The target is a pyridoxamine 5'-phosphate oxidase family protein from Bacillaceae.

Target sequence: MILDHTVVNFLQRTEPLFIHLAVSNVDRHPISVRGFGVKIDDGIDCLNIYILKAQTEKVLSYLSSGNGVVACLFTDGFSNESYQIKGKFINYKASTREDLEILTGYRKSSLILFPKMYAKFPLSTAICDVISYKAEEIFVQTPGPYAGSKYQKGDAINDS

Starting minibinder: MTEEEIEERKEFLREQLKEDKEVVKNALKKAGIEDEEEIEDLVKEFEKEWEMSFGPLLRMLEFL

This is the structural model for those sequences.
């Protein structure tokens, strides 16, 4: 299991959570897009990342011409605590009724810091797709002396 | 990475932000917001979030 309880809690409970999804093509030239939600499939290390439908074709083009690597950056909007979760693309799908709770929750939490933008931004299942990937590696990206280092999972479980 | 590669990655990220801002502006226009000054004000909040992530994002892209 790559996603331990510390990381799962961070992803599920951080308000607001900033999300960036990045992929690269065959020449290892990257692109990145904003994410607008995350759903974790417990027990299988699967992350479901909500991106704007307008950007899905570009992301898929890079994935199809690359090595299938997906990396997401997740940042706590208050503390700047940040994790990069890297892994392999699984599939994509359009958002459906089942995804409404995630998108509604993300909009609500984002209003905490960005009330003008998220009061007006039409975040909905109609404008989002879902990119799913299997987590393989986690890096700490919190600004400071440990930025870029590999995450030491289970630091409360295994070492205590 | 060399200094030249680092600067290339930074410029790439600035272009990505510019593209993301245009996508967000277009979504706001489709939602019925027509005042360009209002759209720019709304997008500033989107840009703040991106700026907080710039350093970590630059590092992440190095290791893709």
């Amino acid at each position: 299991m790559i996603l331990d309880h510390t990381v799962v809690n961070f992803l599920q409970r951080t308000e607001p959570l900033f999300i960036h999804l990045a992929v690269s093509n065959v020449d290892r030239h990257p692109i990145s897009v904003r994410g607008f939600g995350v759903k974790i499939d417990d027990g299988i290390d699967c992350l479901n990342i909500y991106i704007l439908k307008a950007q899905t074709e570009k992301v898929l083009s890079y994935l199809s011409s690359g090595n299938g690597v997906v990396a997401c950056l997740f940042t706590d909007g208050f503390s700047n605590e940040s994790y990069q979760i890297k892994g392999k693309f699984i599939n994509y799908k359009a958002s459906t009724r089942e995804d409404l709770e995630i998108l509604t929750g993300y909009r609500k939490s984002s209003l905490i810091l960005f009330p003008k933008m998220y009061a007006k931004f039409p975040l909905s299942t109609a404008i989002c797709d879902v990119i799913s990937y299997k987590a393989e590696e986690i890096f700490v990206q919190t600004p400071g002396p440990y930025a870029g280092s590999k995450y030491q999972k289970g630091d409360a479980i295994n070492d205590s | 990475m060399t200094e030249e590669e680092i600067e290339e990655r930074k410029e790439f990220l600035r272009e990505q932000l510019k593209e993301d801002k245009e996508v967000v502006k277009n979504a706001l226009k489709k939602a019925g917001i027509e005042d360009e000054e209002e759209i720019e004000d709304l997008v500033k909040e989107f840009e703040k979030e991106w700026e907080m992530s710039f350093g970590p994002l630059l590092r992440m892209l190095e290791f893709l």

All structures and binding outcomes here are computed predictions, not measurements.

What does Phe12Ile + Pro56Ala do to the binder? Phe12, in its first helix, rests on target Pro30, while Pro56, in its second, rests on target Leu73.

Result: The variant scores above the starting design and becomes the parent sequence. Both contacts survive, and Ile12 also reaches target His29. Alanine suits a helix better than proline does, which may help, though either replacement could be responsible.

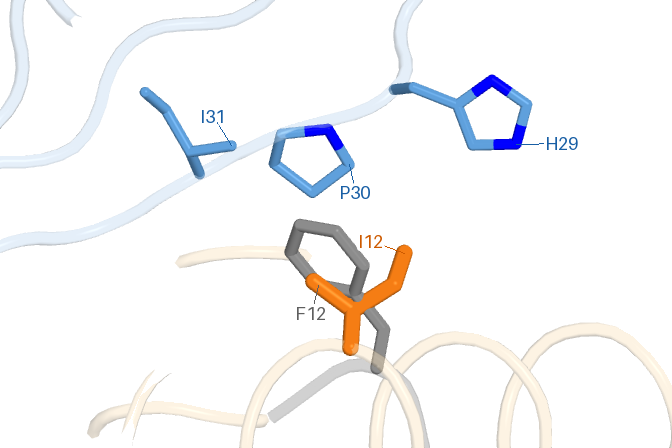
Phe12Ile beside target His29, Pro30 and Ile31, with the old side chain gray, the new one orange and target residues blue. Each close-up shows one of several predicted models, with close polar atoms joined by dashes; only those that persist from model to model count as bonds in the text.

How does Ala27Glu + Leu28Phe fare? In the first helix, Ala27 touches target Phe121 and Pro122, and Leu28 touches target Lys120 and Phe121.

Result: The pair is predicted to improve binding and is carried forward. Glu27 lies against target Phe121 and Ile127, while Phe28 adds target Pro122. Fuller coverage of this largely nonpolar patch is a plausible reason.

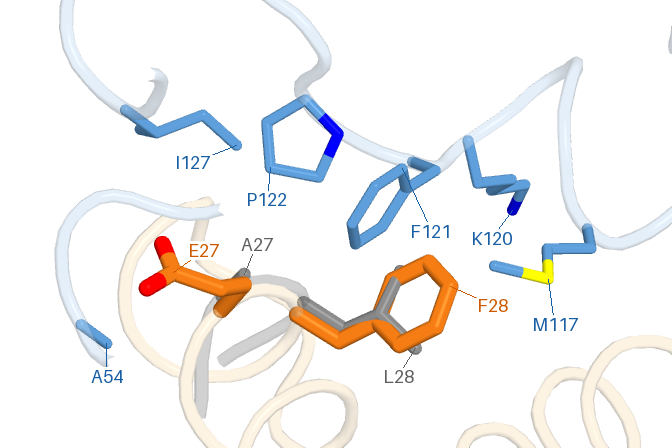
Ala27Glu + Leu28Phe near target Lys120, Phe121, Pro122 and Ile127.

What about Phe28Leu + Ala56Lys? Phe28 spans target Lys120, Phe121 and Pro122, and Ala56 meets only target Leu73.

Result: The variant scores level with the parent sequence and is not kept. Leu28 gives up target Pro122, while Lys56 reaches target Thr75 and Ser82 and hydrogen-bonds to Asn80. A loss and a gain may be cancelling.

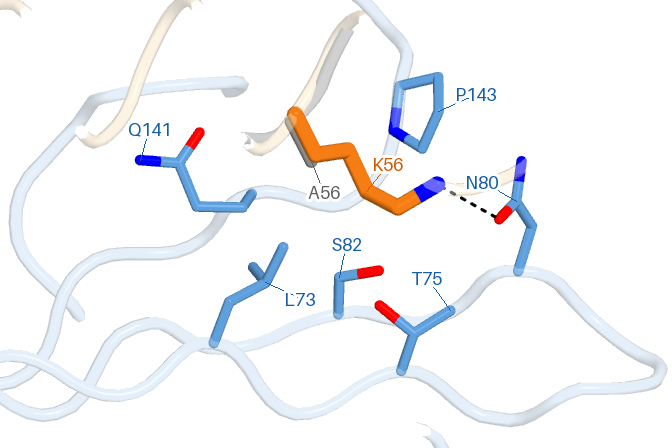
Ala56Lys among target Leu73, Thr75, Asn80 and Ser82.

What follows from Ile33Arg + Glu38Met? Ile33, in the binder's connecting loop, leans on target Lys120, and Glu38, in the second helix, forms a salt bridge with that lysine.

Result: This is computed to be unfavorable. Met38 has no lasting target contact, and Arg33 stays against the lysine. Removing a negative partner while adding a positive neighbor probably suits the lysine poorly.

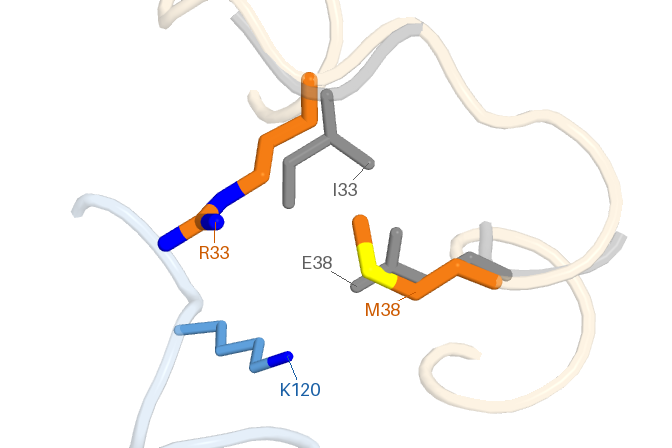
Ile33Arg + Glu38Met around target Lys120.

How does the second helix take Met52Glu + Ala56Leu? Met52 sits on target Phe18, and Ala56 on target Leu73.

Result: The pair is predicted to be tolerated, without gain, so the parent sequence stays. Glu52 loses steady contact, and Leu56 meets target Gln141 and Pro143 instead of Leu73. The new packing may simply offset the old.

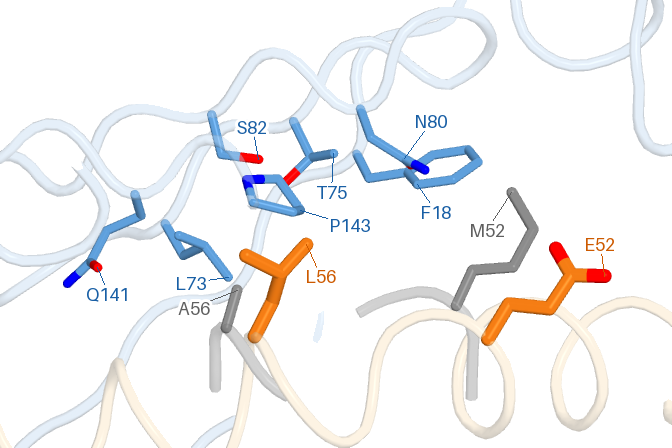
Met52Glu + Ala56Leu with target Phe18, Leu73, Gln141 and Pro143.

What is the effect of Gln16Met + Phe46Ser? First-helix Gln16 touches target Ile31 and hydrogen-bonds to the backbone of target Ser32. Second-helix Phe46 lies against target Arg34 and Met117.

Result: Predicted binding is about unchanged, and neither replacement is kept. Met16 trades the hydrogen bond for packing along target Pro30 to Ser32. Ser46 retains target Met117 and a bond from its own backbone to target Arg34, which may make the ring dispensable.

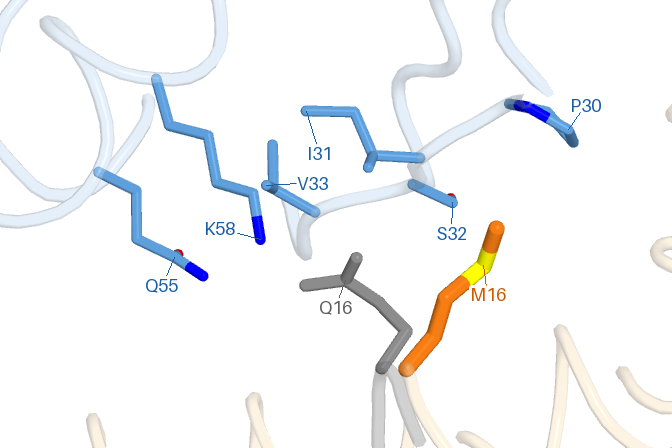
Gln16Met alongside target Pro30, Ile31 and Ser32.

And Gln16Ile + Leu61His? Gln16 bonds to target Ser32, while Leu61, late in the second helix, contacts target Pro30.

Result: The variant scores about even with the parent sequence, which stands. Ile16 still touches target Ile31 but loses the hydrogen bond. His61 makes its own to target Ser32, perhaps compensating.

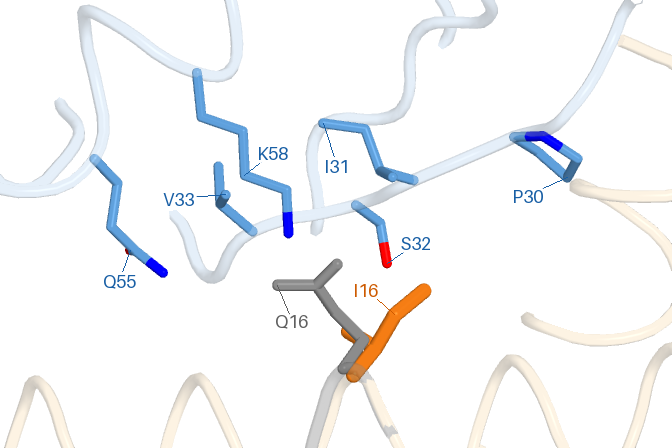
Gln16Ile near target Pro30, Ile31 and Ser32.

What happens with Phe28Asp + Phe46Leu? The first ring covers target Lys120 to Pro122, and the second meets target Arg34 and Met117.

Result: The change is expected to reduce affinity. Leu46 preserves the old contacts, but Asp28 only grazes its patch. A short, charged side chain seems ill suited to covering phenylalanine and proline, though it is not tested alone.

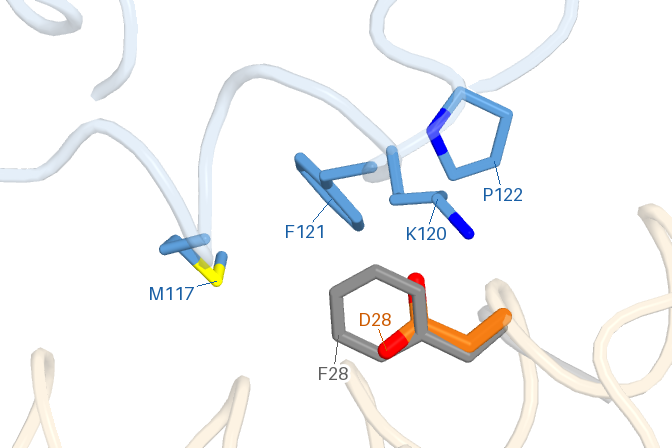
Phe28Asp facing target Met117, Lys120, Phe121 and Pro122.

Where does Glu45Asn + Glu49Ile lead? Both second-helix glutamates touch target Phe114. Glu45 also bonds to the target backbone at Lys116 and Met117, while Glu49 meets target Phe18 and forms a salt bridge with target Arg34.

Result: The pair is computed to be roughly neutral and is set aside. The hydrogen bonds and salt bridge vanish, while packing against both target rings persists. The contacts do not explain why the losses cost so little.

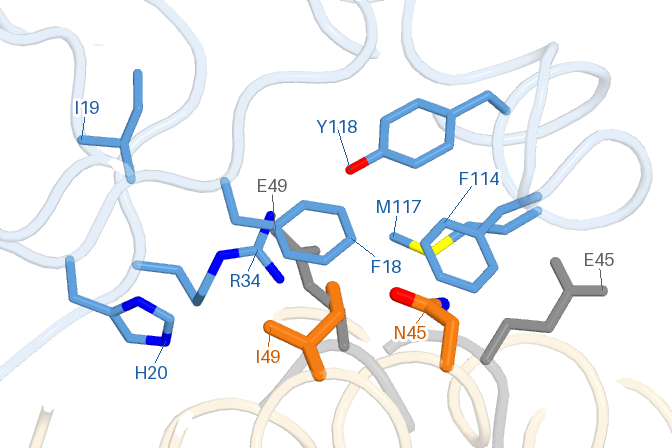
Glu45Asn + Glu49Ile among target Phe18, Arg34, Phe114 and Met117.

How does Gln16His + Asp20Glu compare? Gln16 hydrogen-bonds to target Ser32, and Asp20, a helical turn along, to target Gln55.

Result: It scores much like the parent sequence, which remains in place. His16 bonds to the backbone of target Pro30 instead. The longer Glu20 keeps target Gln55 and reaches Val33 and Arg34, but the added contacts bring no evident net benefit.

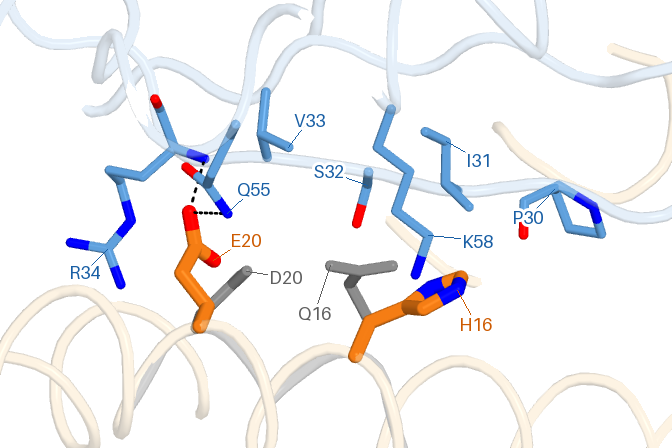
Gln16His + Asp20Glu with target Pro30, Ser32, Arg34 and Gln55.

What of Asp20Glu + Trp50Phe? Asp20 bonds to target Gln55, while second-helix Trp50 only brushes target His20 and Arg34.

Result: Little change in affinity is expected, and nothing is carried forward. Glu20 again adds a hydrogen bond to the backbone of target Arg34, and Phe50 stays marginal. Restraining a more flexible side chain may cost what that bond earns.

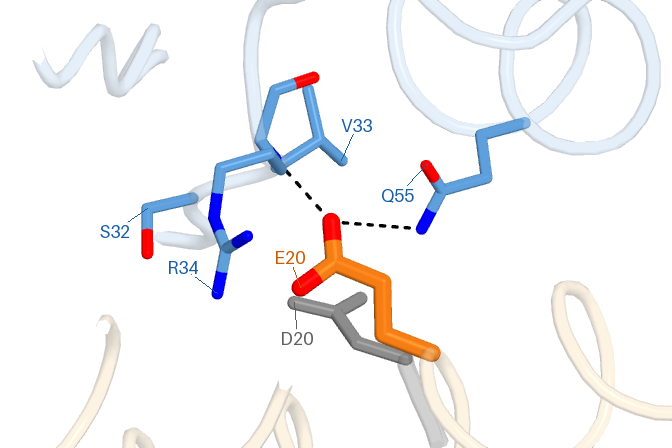
Asp20Glu beside target Val33, Arg34 and Gln55.

What does Glu49Leu + Leu61Phe bring? Glu49 pairs with target Arg34 and touches Phe18 and Phe114. Binder Leu61 rests on target Pro30.

Result: The variant scores below the parent sequence. Leu49 keeps the packing without the salt bridge, and Phe61 spreads onto target Ala22, Ile31 and Ser32. Since the Ile49 variant tolerates losing that bridge, side-chain shape at either position may matter here.

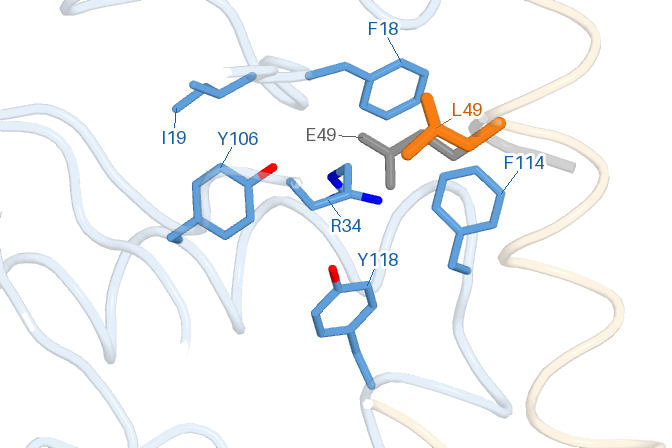
Glu49Leu among target Phe18, Arg34 and Phe114.

How does Phe28Tyr + Glu49Met turn out? Phe28 lies over target Lys120 to Pro122, and Glu49 holds the salt bridge to target Arg34.

Result: Together they are predicted to impair binding. Tyr28 gains a hydrogen bond to the backbone of target Met117 but leaves Pro122, and binder Met49 packs without the bridge. Either loss could contribute.

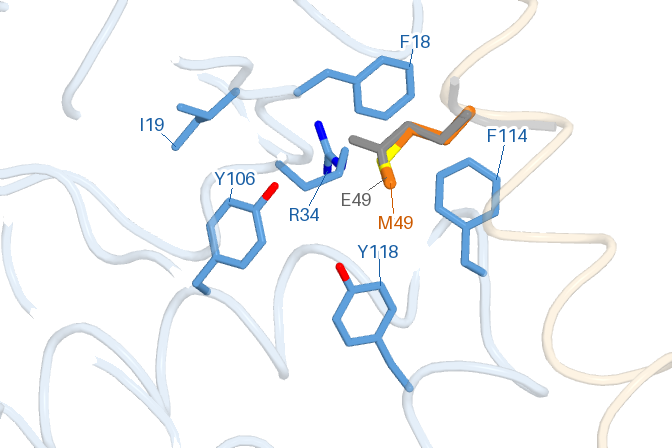
Glu49Met near target Phe18, Arg34 and Phe114.

What comes of Val23Ser + Met60Gln? First-helix Val23 touches target Gln55. Second-helix Met60 nestles against the target's strands at Ala71, Cys72, Leu73 and Gln84.

Result: The pair is predicted to be damaging. Ser23 keeps its contact, while Gln60 hydrogen-bonds to target Leu73 and Gln84 but loses Ala71 and Cys72. The polar bonds probably fail to repay the lost nonpolar packing.

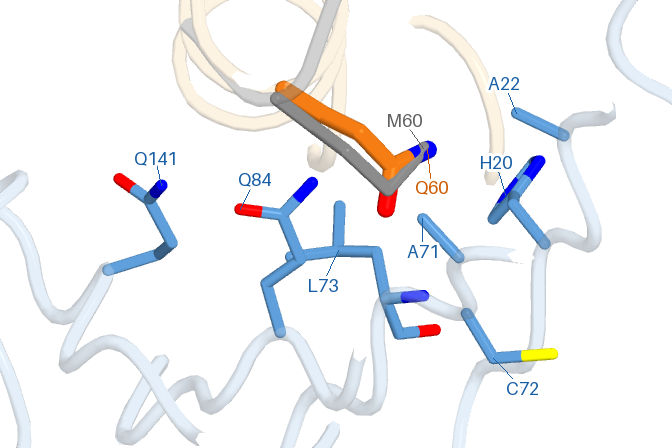
Met60Gln with target Ala71, Cys72, Leu73 and Gln84.

How does the binder's tail respond to Phe63Trp + Leu64Trp? Phe63 touches target Phe139 and Gly148, and its backbone bonds to target Lys86. Leu64 covers target Ala22 to Ser24 and Pro30.

Result: The variant scores on a par with the parent sequence and is not adopted. Trp63 loses those contacts, whereas Trp64 adds target Ala71 and a backbone bond to target Arg28. The effects may balance.

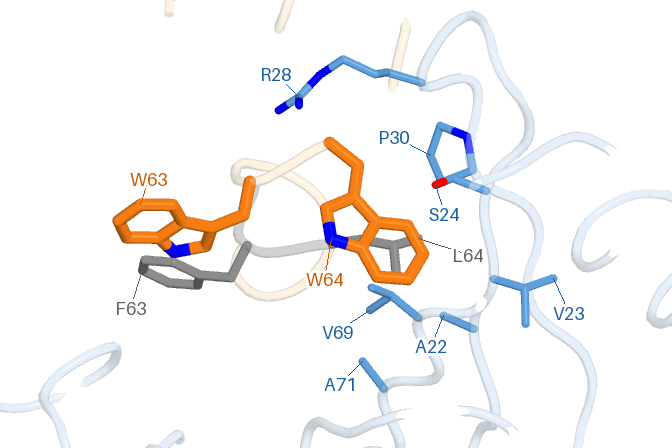
Phe63Trp + Leu64Trp near target Ala22, Arg28, Pro30 and Ala71, with the old binder overlaid on the new pose.

What about Phe28Tyr + Ala56Arg? Phe28 sits on target Lys120, Phe121 and Pro122, and Ala56 on target Leu73.

Result: This variant is expected to enhance affinity and becomes the parent sequence. Tyr28 keeps the ring's contacts and bonds to the backbone of target Met117. Arg56 touches target Leu73 and Asn80 and hydrogen-bonds to Thr75 and Ser82. Adding polar bonds while preserving packing is the likely benefit, though neither replacement can take sole credit.

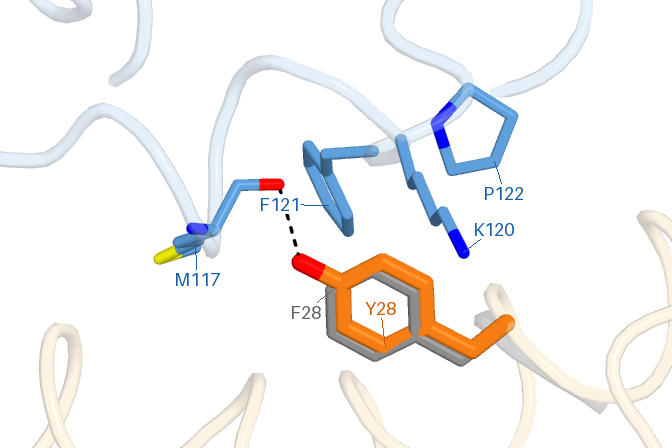
Phe28Tyr beside target Met117, Lys120, Phe121 and Pro122.

What does Leu42Asn + Glu49Asp do? Second-helix Leu42 lies against target Lys116 and Lys120. Glu49 now bonds to target His20 as well as Arg34.

Result: The pair scores below the new parent sequence. Asp49 retains the glutamate's contacts, but Asn42 loses target Lys120, and binder Tyr28 slips off target Pro122. Thinner packing on that patch may be the cause.

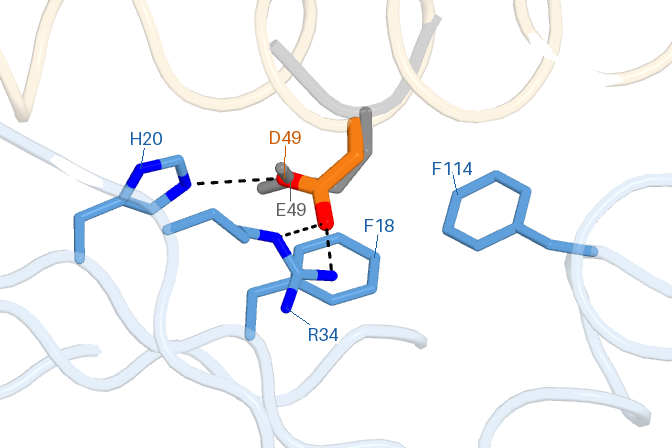
Glu49Asp among target Phe18, His20, Arg34 and Phe114.

How does Arg59Phe + Phe63Tyr fare? In the second helix, Arg59 hydrogen-bonds to target Gln141 and touches Ala147. Binder Phe63 meets target Lys86 and Gly148.

Result: The combination is computed to be unfavorable. Phe59 rests on target Gln141 and Gly148, while Tyr63 keeps only its backbone bond to target Lys86. Phenylalanine cannot supply arginine's hydrogen bonds, which probably contributes.

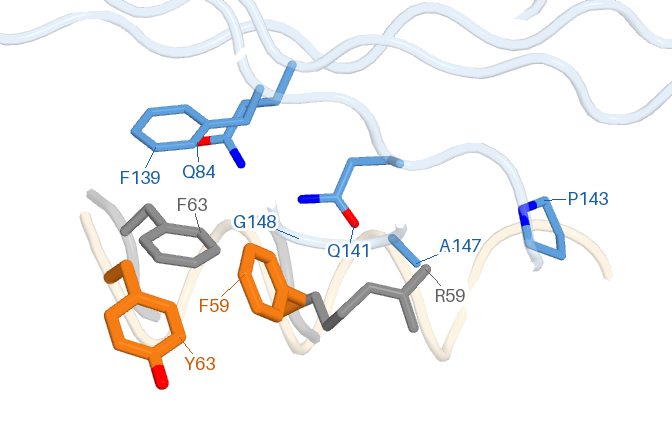
Arg59Phe + Phe63Tyr near target Gln141, Ala147 and Gly148.

What is the effect of Glu8Leu + Glu19Tyr in the first helix? Glu8 has no persistent target contact, and Glu19 forms a salt bridge with target Lys58.

Result: Affinity is expected to fall, so the parent sequence stands. Leu8 remains off the interface, and Tyr19 lies against target Gln55 and Lys58. The lost charge pair is the likeliest cause, although a leucine away from the interface could also matter.

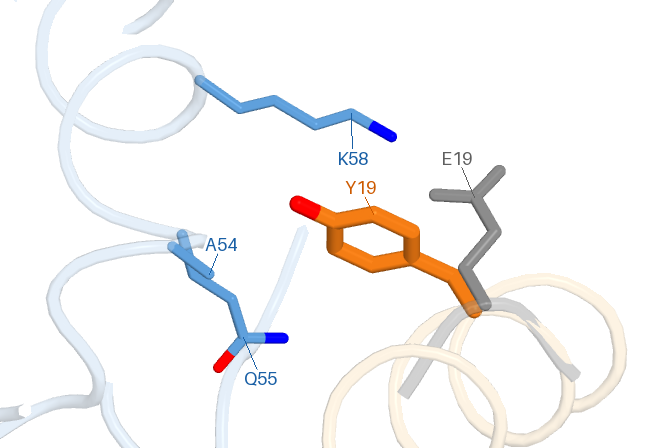
Glu19Tyr with target Ala54, Gln55 and Lys58.

The best design overall carries Phe12Ile + Ala27Glu + Leu28Tyr + Pro56Arg. It scores far above the starting design, and its interface is predicted with confidence.

Final sequence: MTEEEIEERKEILREQLKEDKEVVKNEYKKAGIEDEEEIEDLVKEFEKEWEMSFGRLLRMLEFL

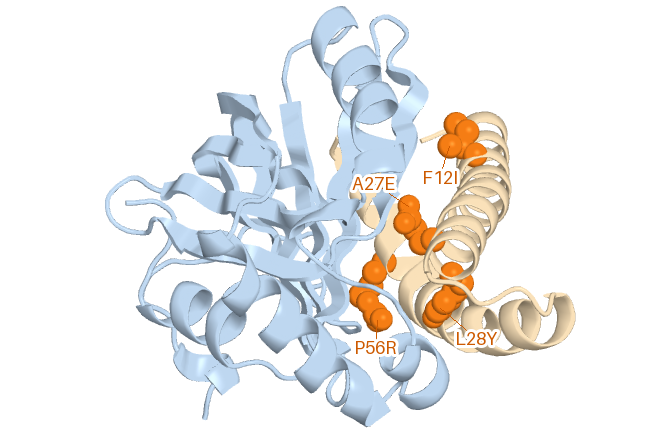
The final complex, with the target pale blue, the binder pale orange and side chains that differ from the start as orange spheres.

So what does this target want? Because replacements come in pairs, lessons about single positions are inferences. The predictions favor an aromatic residue at binder position 28 over target Lys120 to Pro122, with Leu42 beside the same patch and Glu27 reaching target Ile127. They also favor nonpolar packing from binder Met60 onto target Ala71 to Leu73, and from binder Ile12 onto target Pro30. The best combination adds hydrogen bonds without surrendering packing, through tyrosine at 28 and arginine at 56.

Around these sites, the predictions favor keeping binder Glu19 and Glu38 opposite target Lys58 and Lys120, and binder Arg59 at target Gln141. Glutamate is the safest choice at 49, although one variant manages without it, while positions 16 and 20 accept alternatives. The predictions argue against short polar residues at 28 or 42, glutamine at 60, a positive charge beside target Lys120, and aromatic rings in place of the charged side chains at 19 and 59.